Client: The target is the hydrogenase maturation factor HypA from Clostridium: MHEVSMICSVIEMVEDIARENNIKKVTKVILKIGEFTCTLNSALNFAFQSIKKNTICSDAVLEIENVNARAFCDKCQREFDIKFTERQCPTCNEYSSNIISGEELLLYRIEGE

The starting antibody Fv, numbered sequentially along each chain, is: VH: EVTLKESGPALVKPTQTLTLTCTFSGFSDDPYDLAIGWIRQPPGKALEWLANIWYNDYKSYNPSLKNRLTISKDTSKNQVVLTMTNMDPVDTATYYCARIEKGYFAVWGQGTMVTVSS VL: DIQMTQSPSSLSASVGDRVTITCLASEDIDDQLAWYQQKPGKAPKLLIYAADNLESGVPSRFSGSGSGTDYTLTISSLQPEDFATYYCQQYYSSPRTFGGGTKVEIK

The two are predicted to dock like this:
Amino acid sequence: MHEVSMICSVIEMVEDIARENNIKKVTKVILKIGEFTCTLNSALNFAFQSIKKNTICSDAVLEIENVNARAFCDKCQREFDIKFTERQCPTCNEYSSNIISGEELLLYRIEGE
Amino acid sequence: EVTLKESGPALVKPTQTLTLTCTFSGFSDDPYDLAIGWIRQPPGKALEWLANIWYNDYKSYNPSLKNRLTISKDTSKNQVVLTMTNMDPVDTATYYCARIEKGYFAVWGQGTMVTVSS
Amino acid sequence: DIQMTQSPSSLSASVGDRVTITCLASEDIDDQLAWYQQKPGKAPKLLIYAADNLESGVPSRFSGSGSGTDYTLTISSLQPEDFATYYCQQYYSSPRTFGGGTKVEIK
């Protein structure tokens, strides 16, 4: 469900880009997916294989690049790795609201003819 | 049960900006299930797609109108807003919002008639 | 952009008649076609998606067929409530485009 909605939006993105660039057939779709989107690569792949049928992406391969979650601590002036259940700065133990990566759903690149 | 309702001014003067609001309810339990489009229909004429917005804030616009359209959402209010600049009498139409499924429009609002006139 | 051409633009028919409406796409749309019914002063209502899939709650007298560029909506036995304008719409590519409509009137 979550992954289905994500892939449907990606297909519309690809369709818009293909129109703007006169691409008739898409052969590859590359996504950057942040750790905090709470998605599984296998579920994204499954949704893509189902939804790509009867679209410009029907023969395309999906590639997923995962992006680690990181934050910035304003107090300590440092970056640090975060997990969904562990978001505190390792130096001061304060929460940071400044998430600098890990929330991406990004169409990074398409390849086509 | 999905429902949508359009609201906005019935009359707009040429060159003014039109702002329309779509208020929706009855989408599935999945908060990522938001996909809403806008379509217009001039009196006695065919339907014309305007814009779509998705749960992740991806927006798609009809390229013939792209420079005049802005779509946005406020999920806390269950609203999608369409703004169209530099209105002209040829833009007189009924404006609909609709639930998108794979690119077709599964459920439509009742529509709101917008007249552009001096 | 993919252009959708409907024919006829209007037709007159009697209750009980079989009605056929054609939609031609300027390019192969791979069954990504929807049919809508619109009564005067009302919003369009989805009848058929994916060329031949009947939407829930739509009477079985409605059916869709076709492939490639040529698509057809059929009403097997026209009822009084079926007098309306019918539109096709492709969703194979962006932008989404509609046919010009077919008005079905009482003879």
């Amino acid at each position: 469900m979550h992954e289905v909605s994500m892939i449907c939006s990606v297909i519309e993105m690809v369709e818009d880009i293909a129109r703007e660039n006169n691409i008739k057939k898409v052969t590859k779709v590359i996504l950057k997916i942040g750790e905090f989107t709470c998605t599984l690569n296998s579920a994204l792949n499954f949704a893509f294989q189902s939804i790509k049928k009867n679209t410009i992406c029907s023969d395309a391969v999906l590639e997923i690049e995962n992006v680690n979650a990181r934050a910035f601590c304003d107090k300590c002036q440092r970056e640090f790795d975060i997990k969904f259940t562990e978001r505190q700065c390792p130096t001061c133990n304060e929460y940071s609201s400044n998430i600098i990566s890990g929330e991406e759903l990004l169409l990074y690149r398409i390849e086509g003819e | 049960e999905v429902t949508l309702k359009e609201s906005g001014p019935a009359l707009v003067k040429p060159t003014q900006t039109l702002t329309l609001t779509c208020t929706f309810s009855g989408f599935s339990d999945d908060p990522y299930d938001l996909a809403i489009g806008w379509i217009r229909q001039p009196p006695g004429k065919a339907l014309e797609w305007l814009a779509n917005i998705w749960y992740n804030d991806y927006k798609s616009y009809n390229p013939s109108l792209k420079n005049r359209l802005t779509i946005s959402k406020d999920t806390s209010k269950n609203q999608v807003v369409l703004t169209m600049t530099n209105m002209d009498p040829v833009d007189t139409a009924t404006y609909y919002c609709a639930r998108i499924e794979k690119g077709y429009f599964a459920v439509w609002g009742q529509g709101t008639m917008v007249t552009v006139s001096s | 952009d993919i252009q959708m051409t409907q024919s006829p633009s209007s037709l007159s028919a009697s209750v009980g008649d079989r009605v056929t409406i054609t939609c031609l796409a300027s390019e192969d749309i791979d069954d990504q076609l929807a049919w809508y019914q619109q009564k005067p002063g009302k919003a369009p209502k989805l009848l058929i998606y994916a060329a031949d899939n009947l939407e829930s709650g739509v009477p079985s007298r409605f059916s869709g067929s076709g492939s490639g560029t040529d698509y057809t909506l059929t009403i097997s036995s026209l009822q009084p409530e079926d007098f309306a304008t019918y539109y096709c719409q492709q969703y194979y590519s962006s932008p989404r485009t509609f046919g010009g409509g077919t008005k079905v009137e009482i003879k």

Consultant: The structures and binding effects here are all computed, and would need confirming by experiment.

Client: In the first round, what happens to affinity when VL Q32Y is introduced?

Consultant: Predicted affinity falls, so the starting design remains the reference. VL Q32, in CDR-L1, rests against N54 in a target loop. The tyrosine variant has no reliable pose, but the ring may be too bulky for a spot that suits a slim amide.

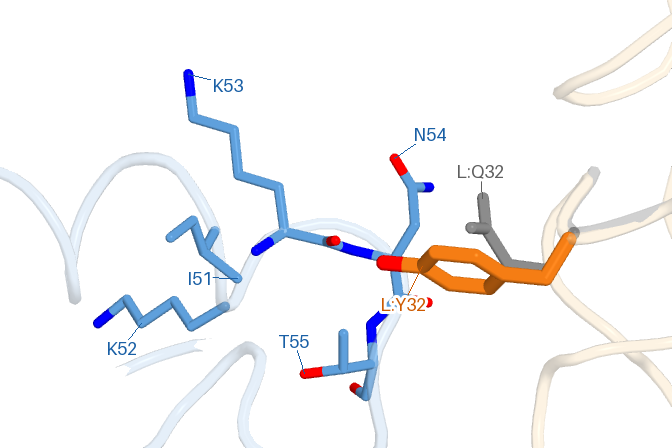
VL Q32Y laid onto the earlier pose, with the old side chain gray, the new one orange and target I51 through T55 blue. Dashes in these pictures mark polar contacts in a single prediction; only those that persist from model to model count as bonds in the text.

Client: Does VH K102Y weaken or strengthen the association with the target?

Consultant: It is predicted to strengthen it, and the variant becomes the reference. The lysine in CDR-H3 has no lasting contact, whereas tyrosine lies against target C8 on a helix. The ring probably covers nonpolar surface that suits a flexible, charged side chain poorly. Elsewhere, VL S94 stops packing against target D16.

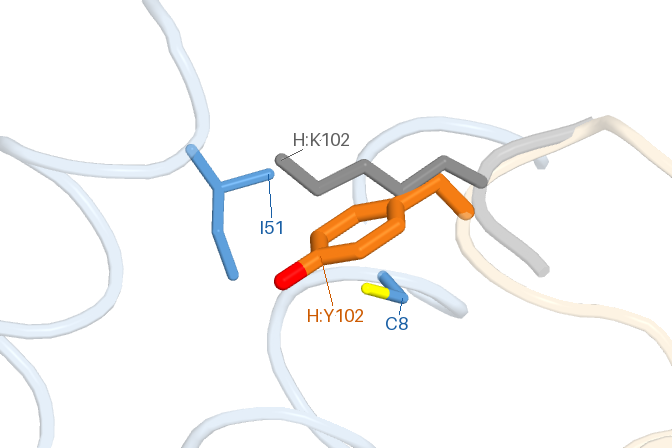
VH K102Y with target C8 and I51.

Client: Does VH D30T/Y58K make the antibody bind better?

Consultant: No, it is predicted to bind far worse. In the reference, VH D30 in CDR-H1 only grazes target M1 and H2, while VH Y58 in CDR-H2 packs against target E12 and M13 and hydrogen-bonds to D16. The variant cannot be placed with confidence. Losing the tyrosine looks costlier, but this round doesn't separate the edits.

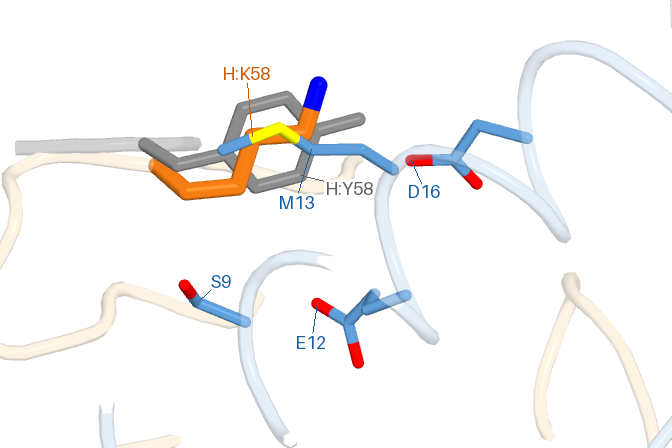
VH Y58K laid onto the earlier pose, with target S9, E12, M13 and D16.

Client: Is VL Y92H neutral as far as binding goes?

Consultant: No, it is predicted to be detrimental. VL Y92, in CDR-L3, lies against target loop residues N54 and T55. With histidine the pose is uncertain; its smaller, more polar ring may cover that loop less well.

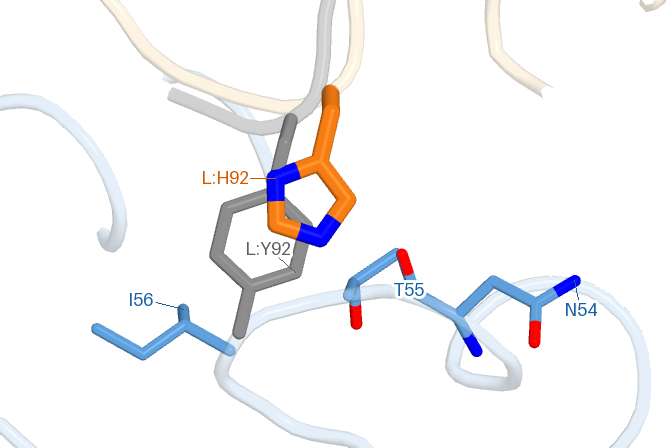
VL Y92H with target N54, T55 and I56.

Client: Were the binder to carry VL S93L, how would it fare?

Consultant: It is expected to bind far better, and this edit joins VH K102Y in the reference. The CDR-L3 serine only brushes target E15, while leucine reaches target I56, plausibly burying two hydrophobic side chains together. Its neighbours adjust too: VL S94 trades packing against target E15 for a backbone hydrogen bond to it, and VL P95 meets target R19.

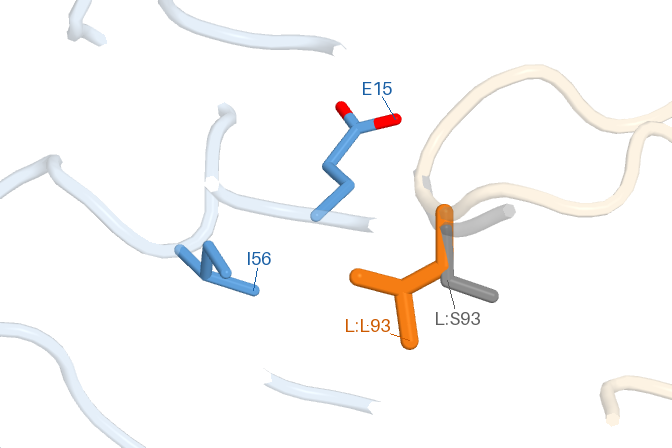
VL S93L with target E15 and I56.

Client: What happens to affinity with VH Y102N?

Consultant: Computed affinity falls sharply, so tyrosine stays. Its ring sits against target C8, and the asparagine variant finds no dependable pose. A short polar amide probably cannot supply the same reach or nonpolar surface.

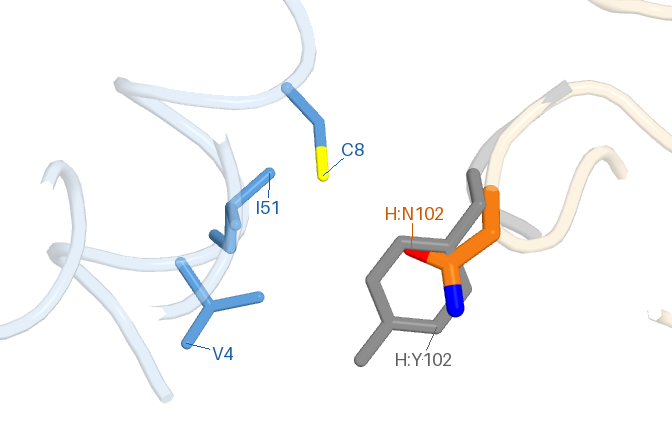
VH Y102N laid onto the earlier pose, with target V4, C8 and I51.

Client: Does VL Q32L weaken or strengthen the association?

Consultant: It weakens it greatly in the prediction. Leucine still touches target N54, as glutamine does, but nearby VL D30 loses a hydrogen bond to that residue. With tyrosine also unfavorable here, I infer that glutamine's slim, polar side chain suits the surroundings of N54 better than a greasier one.

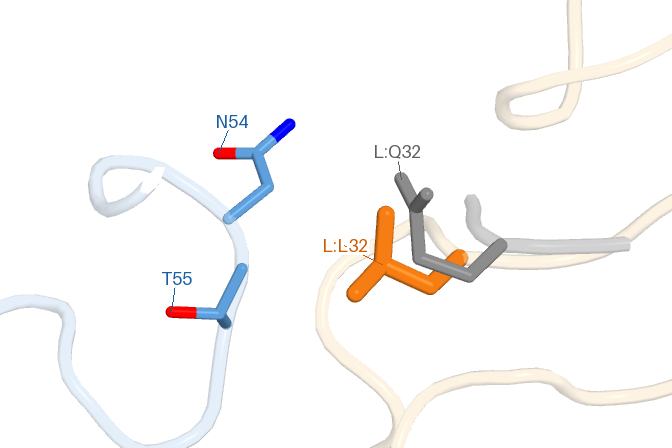
VL Q32L with target N54 and T55.

Client: Does VH Y58V improve binding?

Consultant: No, modelled binding is far worse. The tyrosine packs against target E12 and M13 and hydrogen-bonds to D16, and with valine no convincing pose emerges. Valine has neither the reach nor the hydroxyl, which probably explains the loss. This round shows that the position matters on its own.

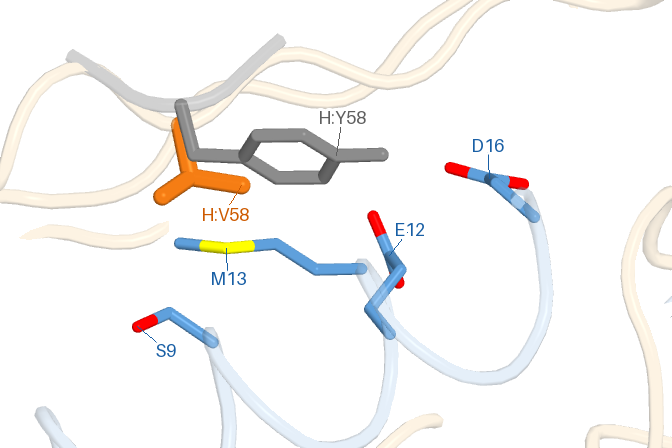
VH Y58V laid onto the earlier pose, with target S9, E12, M13 and D16.

Client: Is VH W54Y/VL S94Y a neutral change?

Consultant: No, it is predicted to be highly detrimental. VH W54, in CDR-H2, covers target C8, S9 and E12 and hydrogen-bonds to E12. VL S94 makes backbone hydrogen bonds to target E15 and R19, plus a hydrogen bond to D16. The variant's placement is unresolved. Shrinking the tryptophan could leave a gap and enlarging the serine could crowd the helix, so either may be responsible.

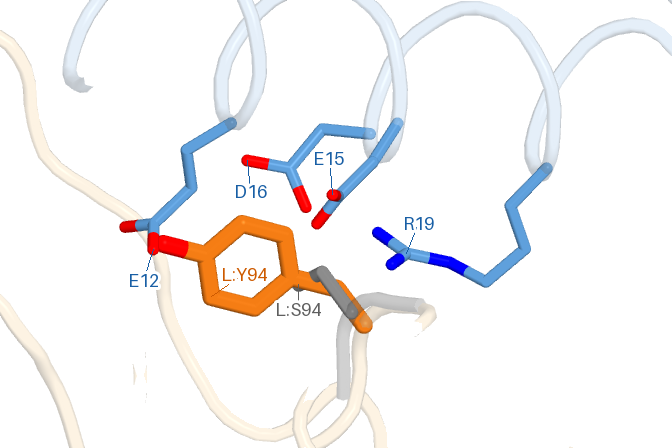
VL S94Y laid onto the earlier pose, with target E12, E15, D16 and R19.

Client: How would a binder carrying VH Y32F/VL Y92V fare?

Consultant: Likely far worse than the reference, by the predictions. VH Y32, in CDR-H1, leans on target H2 and has a backbone hydrogen bond to S5, while VL Y92 now spans target N54, T55 and I56. There is no trustworthy pose for the pair. Phenylalanine keeps a ring and valine doesn't, which casts suspicion on the VL edit without isolating it.

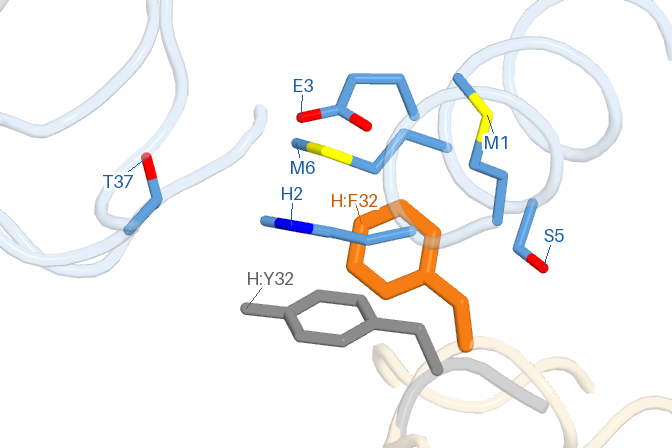
VH Y32F laid onto the earlier pose, with target H2, S5, M6 and T37.

Client: What does VH Y32W do to affinity?

Consultant: Predicted affinity holds about steady, and the reference keeps its tyrosine. Tryptophan preserves both the packing against target H2 and the backbone hydrogen bond to S5, so another large aromatic seems to fit. VH D30 gains packing and a hydrogen bond with target H2, but those contacts bring no clear benefit.

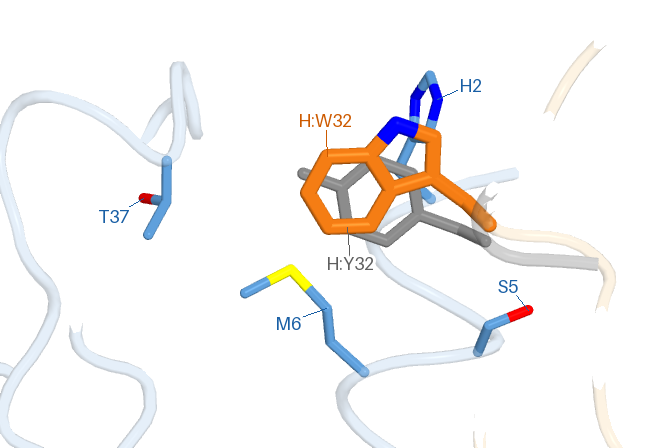
VH Y32W with target H2, S5, M6 and T37.

Client: Does VH Y102V weaken or strengthen the association?

Consultant: It is computed to weaken it greatly. Tyrosine contacts target C8, whereas the valine variant has no well-defined pose. Since lysine, asparagine and valine all trail tyrosine, hydrophobicity alone seems insufficient; the length and flat face of the ring probably matter.

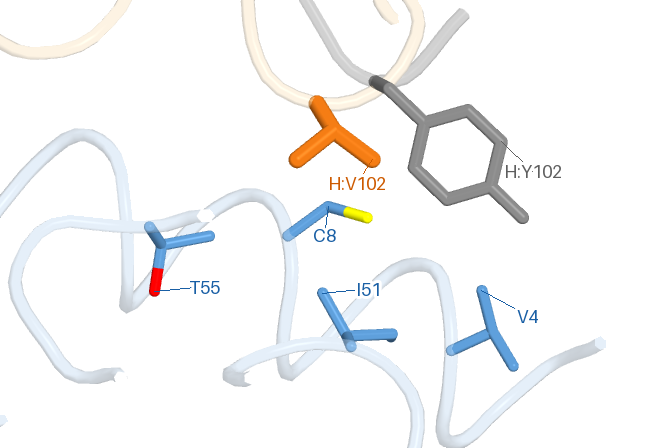
VH Y102V with target V4, C8, I51 and T55.

Client: Does VH Y32W/W54Y make it bind better?

Consultant: No, it is expected to bind far worse. The reference contacts, VH Y32 with target H2 and S5 and VH W54 with target C8, S9 and E12, give way to an uncertain pose. Because VH Y32W alone is about neutral, VH W54Y is the likely cause. Tyrosine may be unable to match the indole's breadth and hydrogen-bond geometry.

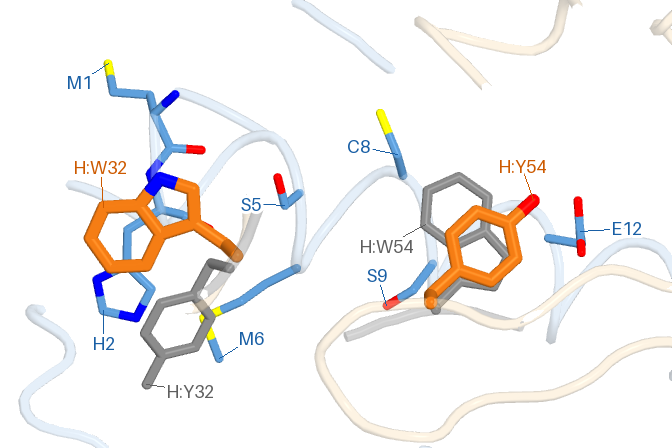
VH Y32W/W54Y laid onto the earlier pose, with target H2, S5, C8, S9 and E12.

Client: Is VH G103L/VL D30A neutral for binding?

Consultant: No, it is predicted to be beneficial, and both edits enter the reference. In CDR-H3, glycine has no stable contact, while leucine lightly brushes target C8, I11, E12 and E15. In CDR-L1, alanine stays against target N54 but gives up the aspartate's hydrogen bonds to it.

Elsewhere, VH Y102 reaches target I51 and VH D30 hydrogen-bonds to target H2, while VL Y92 leaves target I56 and VL P95 leaves target R19. A snugger CDR-H3 may outweigh the losses, but neither edit can take the credit alone.

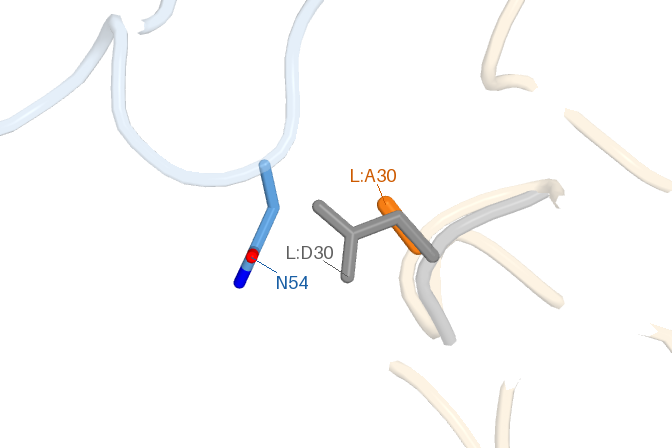
VL D30A with target N54.

Client: Were it to carry VH Y32N/S60K, how would it compare?

Consultant: The prediction puts it far below the reference. VH Y32 now packs against target M6 as well as H2, and VH S60, in CDR-H2, touches target E12 and hydrogen-bonds to D16. The variant cannot be positioned reliably. Lysine might seem suited to those acidic residues, but it may not fit, and asparagine removes an aromatic face. Their separate costs are unknown.

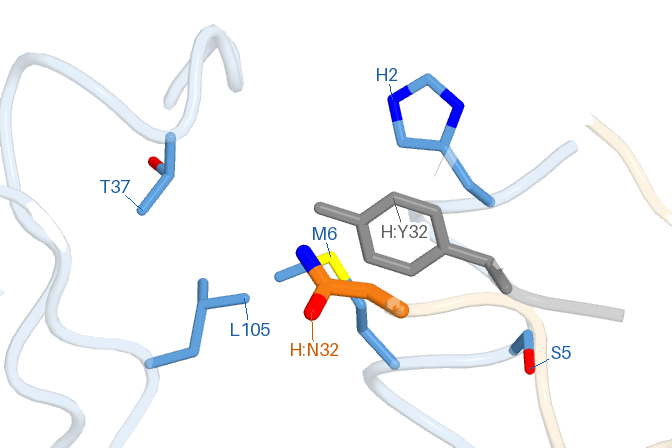
VH Y32N with target H2, S5, M6, T37 and L105.

Client: What happens to affinity when VH W54K is introduced?

Consultant: Modelled affinity drops steeply. Tryptophan lies across target C8, S9 and E12, and lysine yields no credible pose. A possible charge pair with E12 apparently cannot replace a broad, rigid ring that both packs and donates a hydrogen bond.

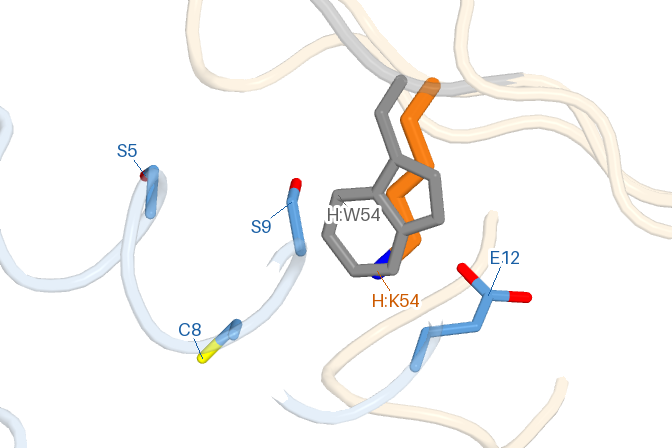
VH W54K with target S5, C8, S9 and E12.

Client: Does VH Y32H/VL Y92T weaken or strengthen the association?

Consultant: It is predicted to weaken it greatly. Histidine keeps the contacts with target H2 and S5 and adds a hydrogen bond to H2, but loses M6. Threonine keeps target N54 but loses T55. VH S60 gains a hydrogen bond to target E12 and VH K66 a salt bridge to target E20, while VL S94 loses a hydrogen bond to target R19. The added polar contacts seem not to repay the lost aromatic packing, though neither edit is isolated.

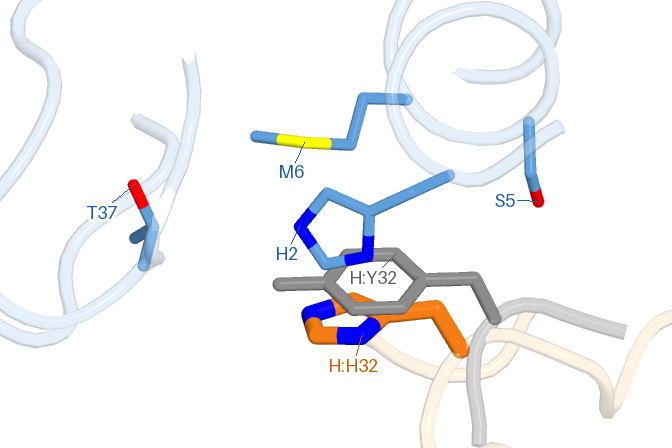
VH Y32H with target H2, S5, M6 and T37.

Client: Does VL L93I/R96S improve binding?

Consultant: No, computed binding is far worse. In CDR-L3, VL L93 rests against target I56 and VL R96 forms salt bridges with target E12 and E15. The variant's pose is in doubt. Serine cannot supply that charge pairing, and isoleucine's different branching may also fit less well; this round cannot tell the effects apart.

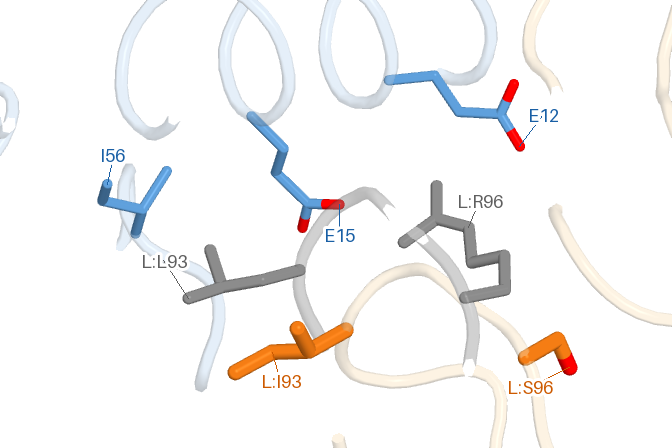
VL L93I/R96S with target E12, E15 and I56.

Client: Which design ranks best overall?

Consultant: The one carrying VH K102Y/G103L and VL D30A/S93L. It is predicted to bind far better than the start, and its interface is modelled with confidence. Its sequence is: VH: EVTLKESGPALVKPTQTLTLTCTFSGFSDDPYDLAIGWIRQPPGKALEWLANIWYNDYKSYNPSLKNRLTISKDTSKNQVVLTMTNMDPVDTATYYCARIEYLYFAVWGQGTMVTVSS VL: DIQMTQSPSSLSASVGDRVTITCLASEDIADQLAWYQQKPGKAPKLLIYAADNLESGVPSRFSGSGSGTDYTLTISSLQPEDFATYYCQQYYLSPRTFGGGTKVEIK

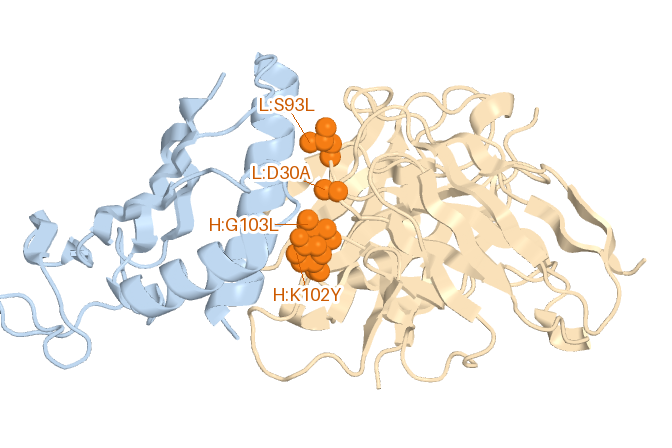
The whole final complex, with the target pale blue, the binder pale orange and the side chains that differ from the start as orange spheres.

Client: What does this target want from a binder?

Consultant: The predictions favor large aromatics along the target helix: tryptophan at VH 54 over C8, S9 and E12, tyrosine at VH 58 over E12 and M13 with a hydrogen bond to D16, and tyrosine at VH 102 bridging C8 and I51. Near target H2, VH 32 takes tyrosine or tryptophan about equally well.

At the target loop from N54 to I56, they favor glutamine at VL 32, tyrosine at VL 92 and leucine at VL 93, the edit with the largest predicted gain. Leucine at VH 103 and alanine at VL 30 are favored as a pair.

The target's acidic E12, E15 and D16 are met by arginine at VL 96 and small polar residues at VH 52, VH 60 and VL 94. The case for keeping these rests on contacts and, except at VH 52, on paired edits.

The predictions argue against trading the interface rings for small or charged side chains, replacing VL Q32 with a greasier residue and, less certainly, enlarging those serines or removing the arginine. They favor designs that keep the aromatic packing and extend nonpolar contact toward target C8, I51 and I56.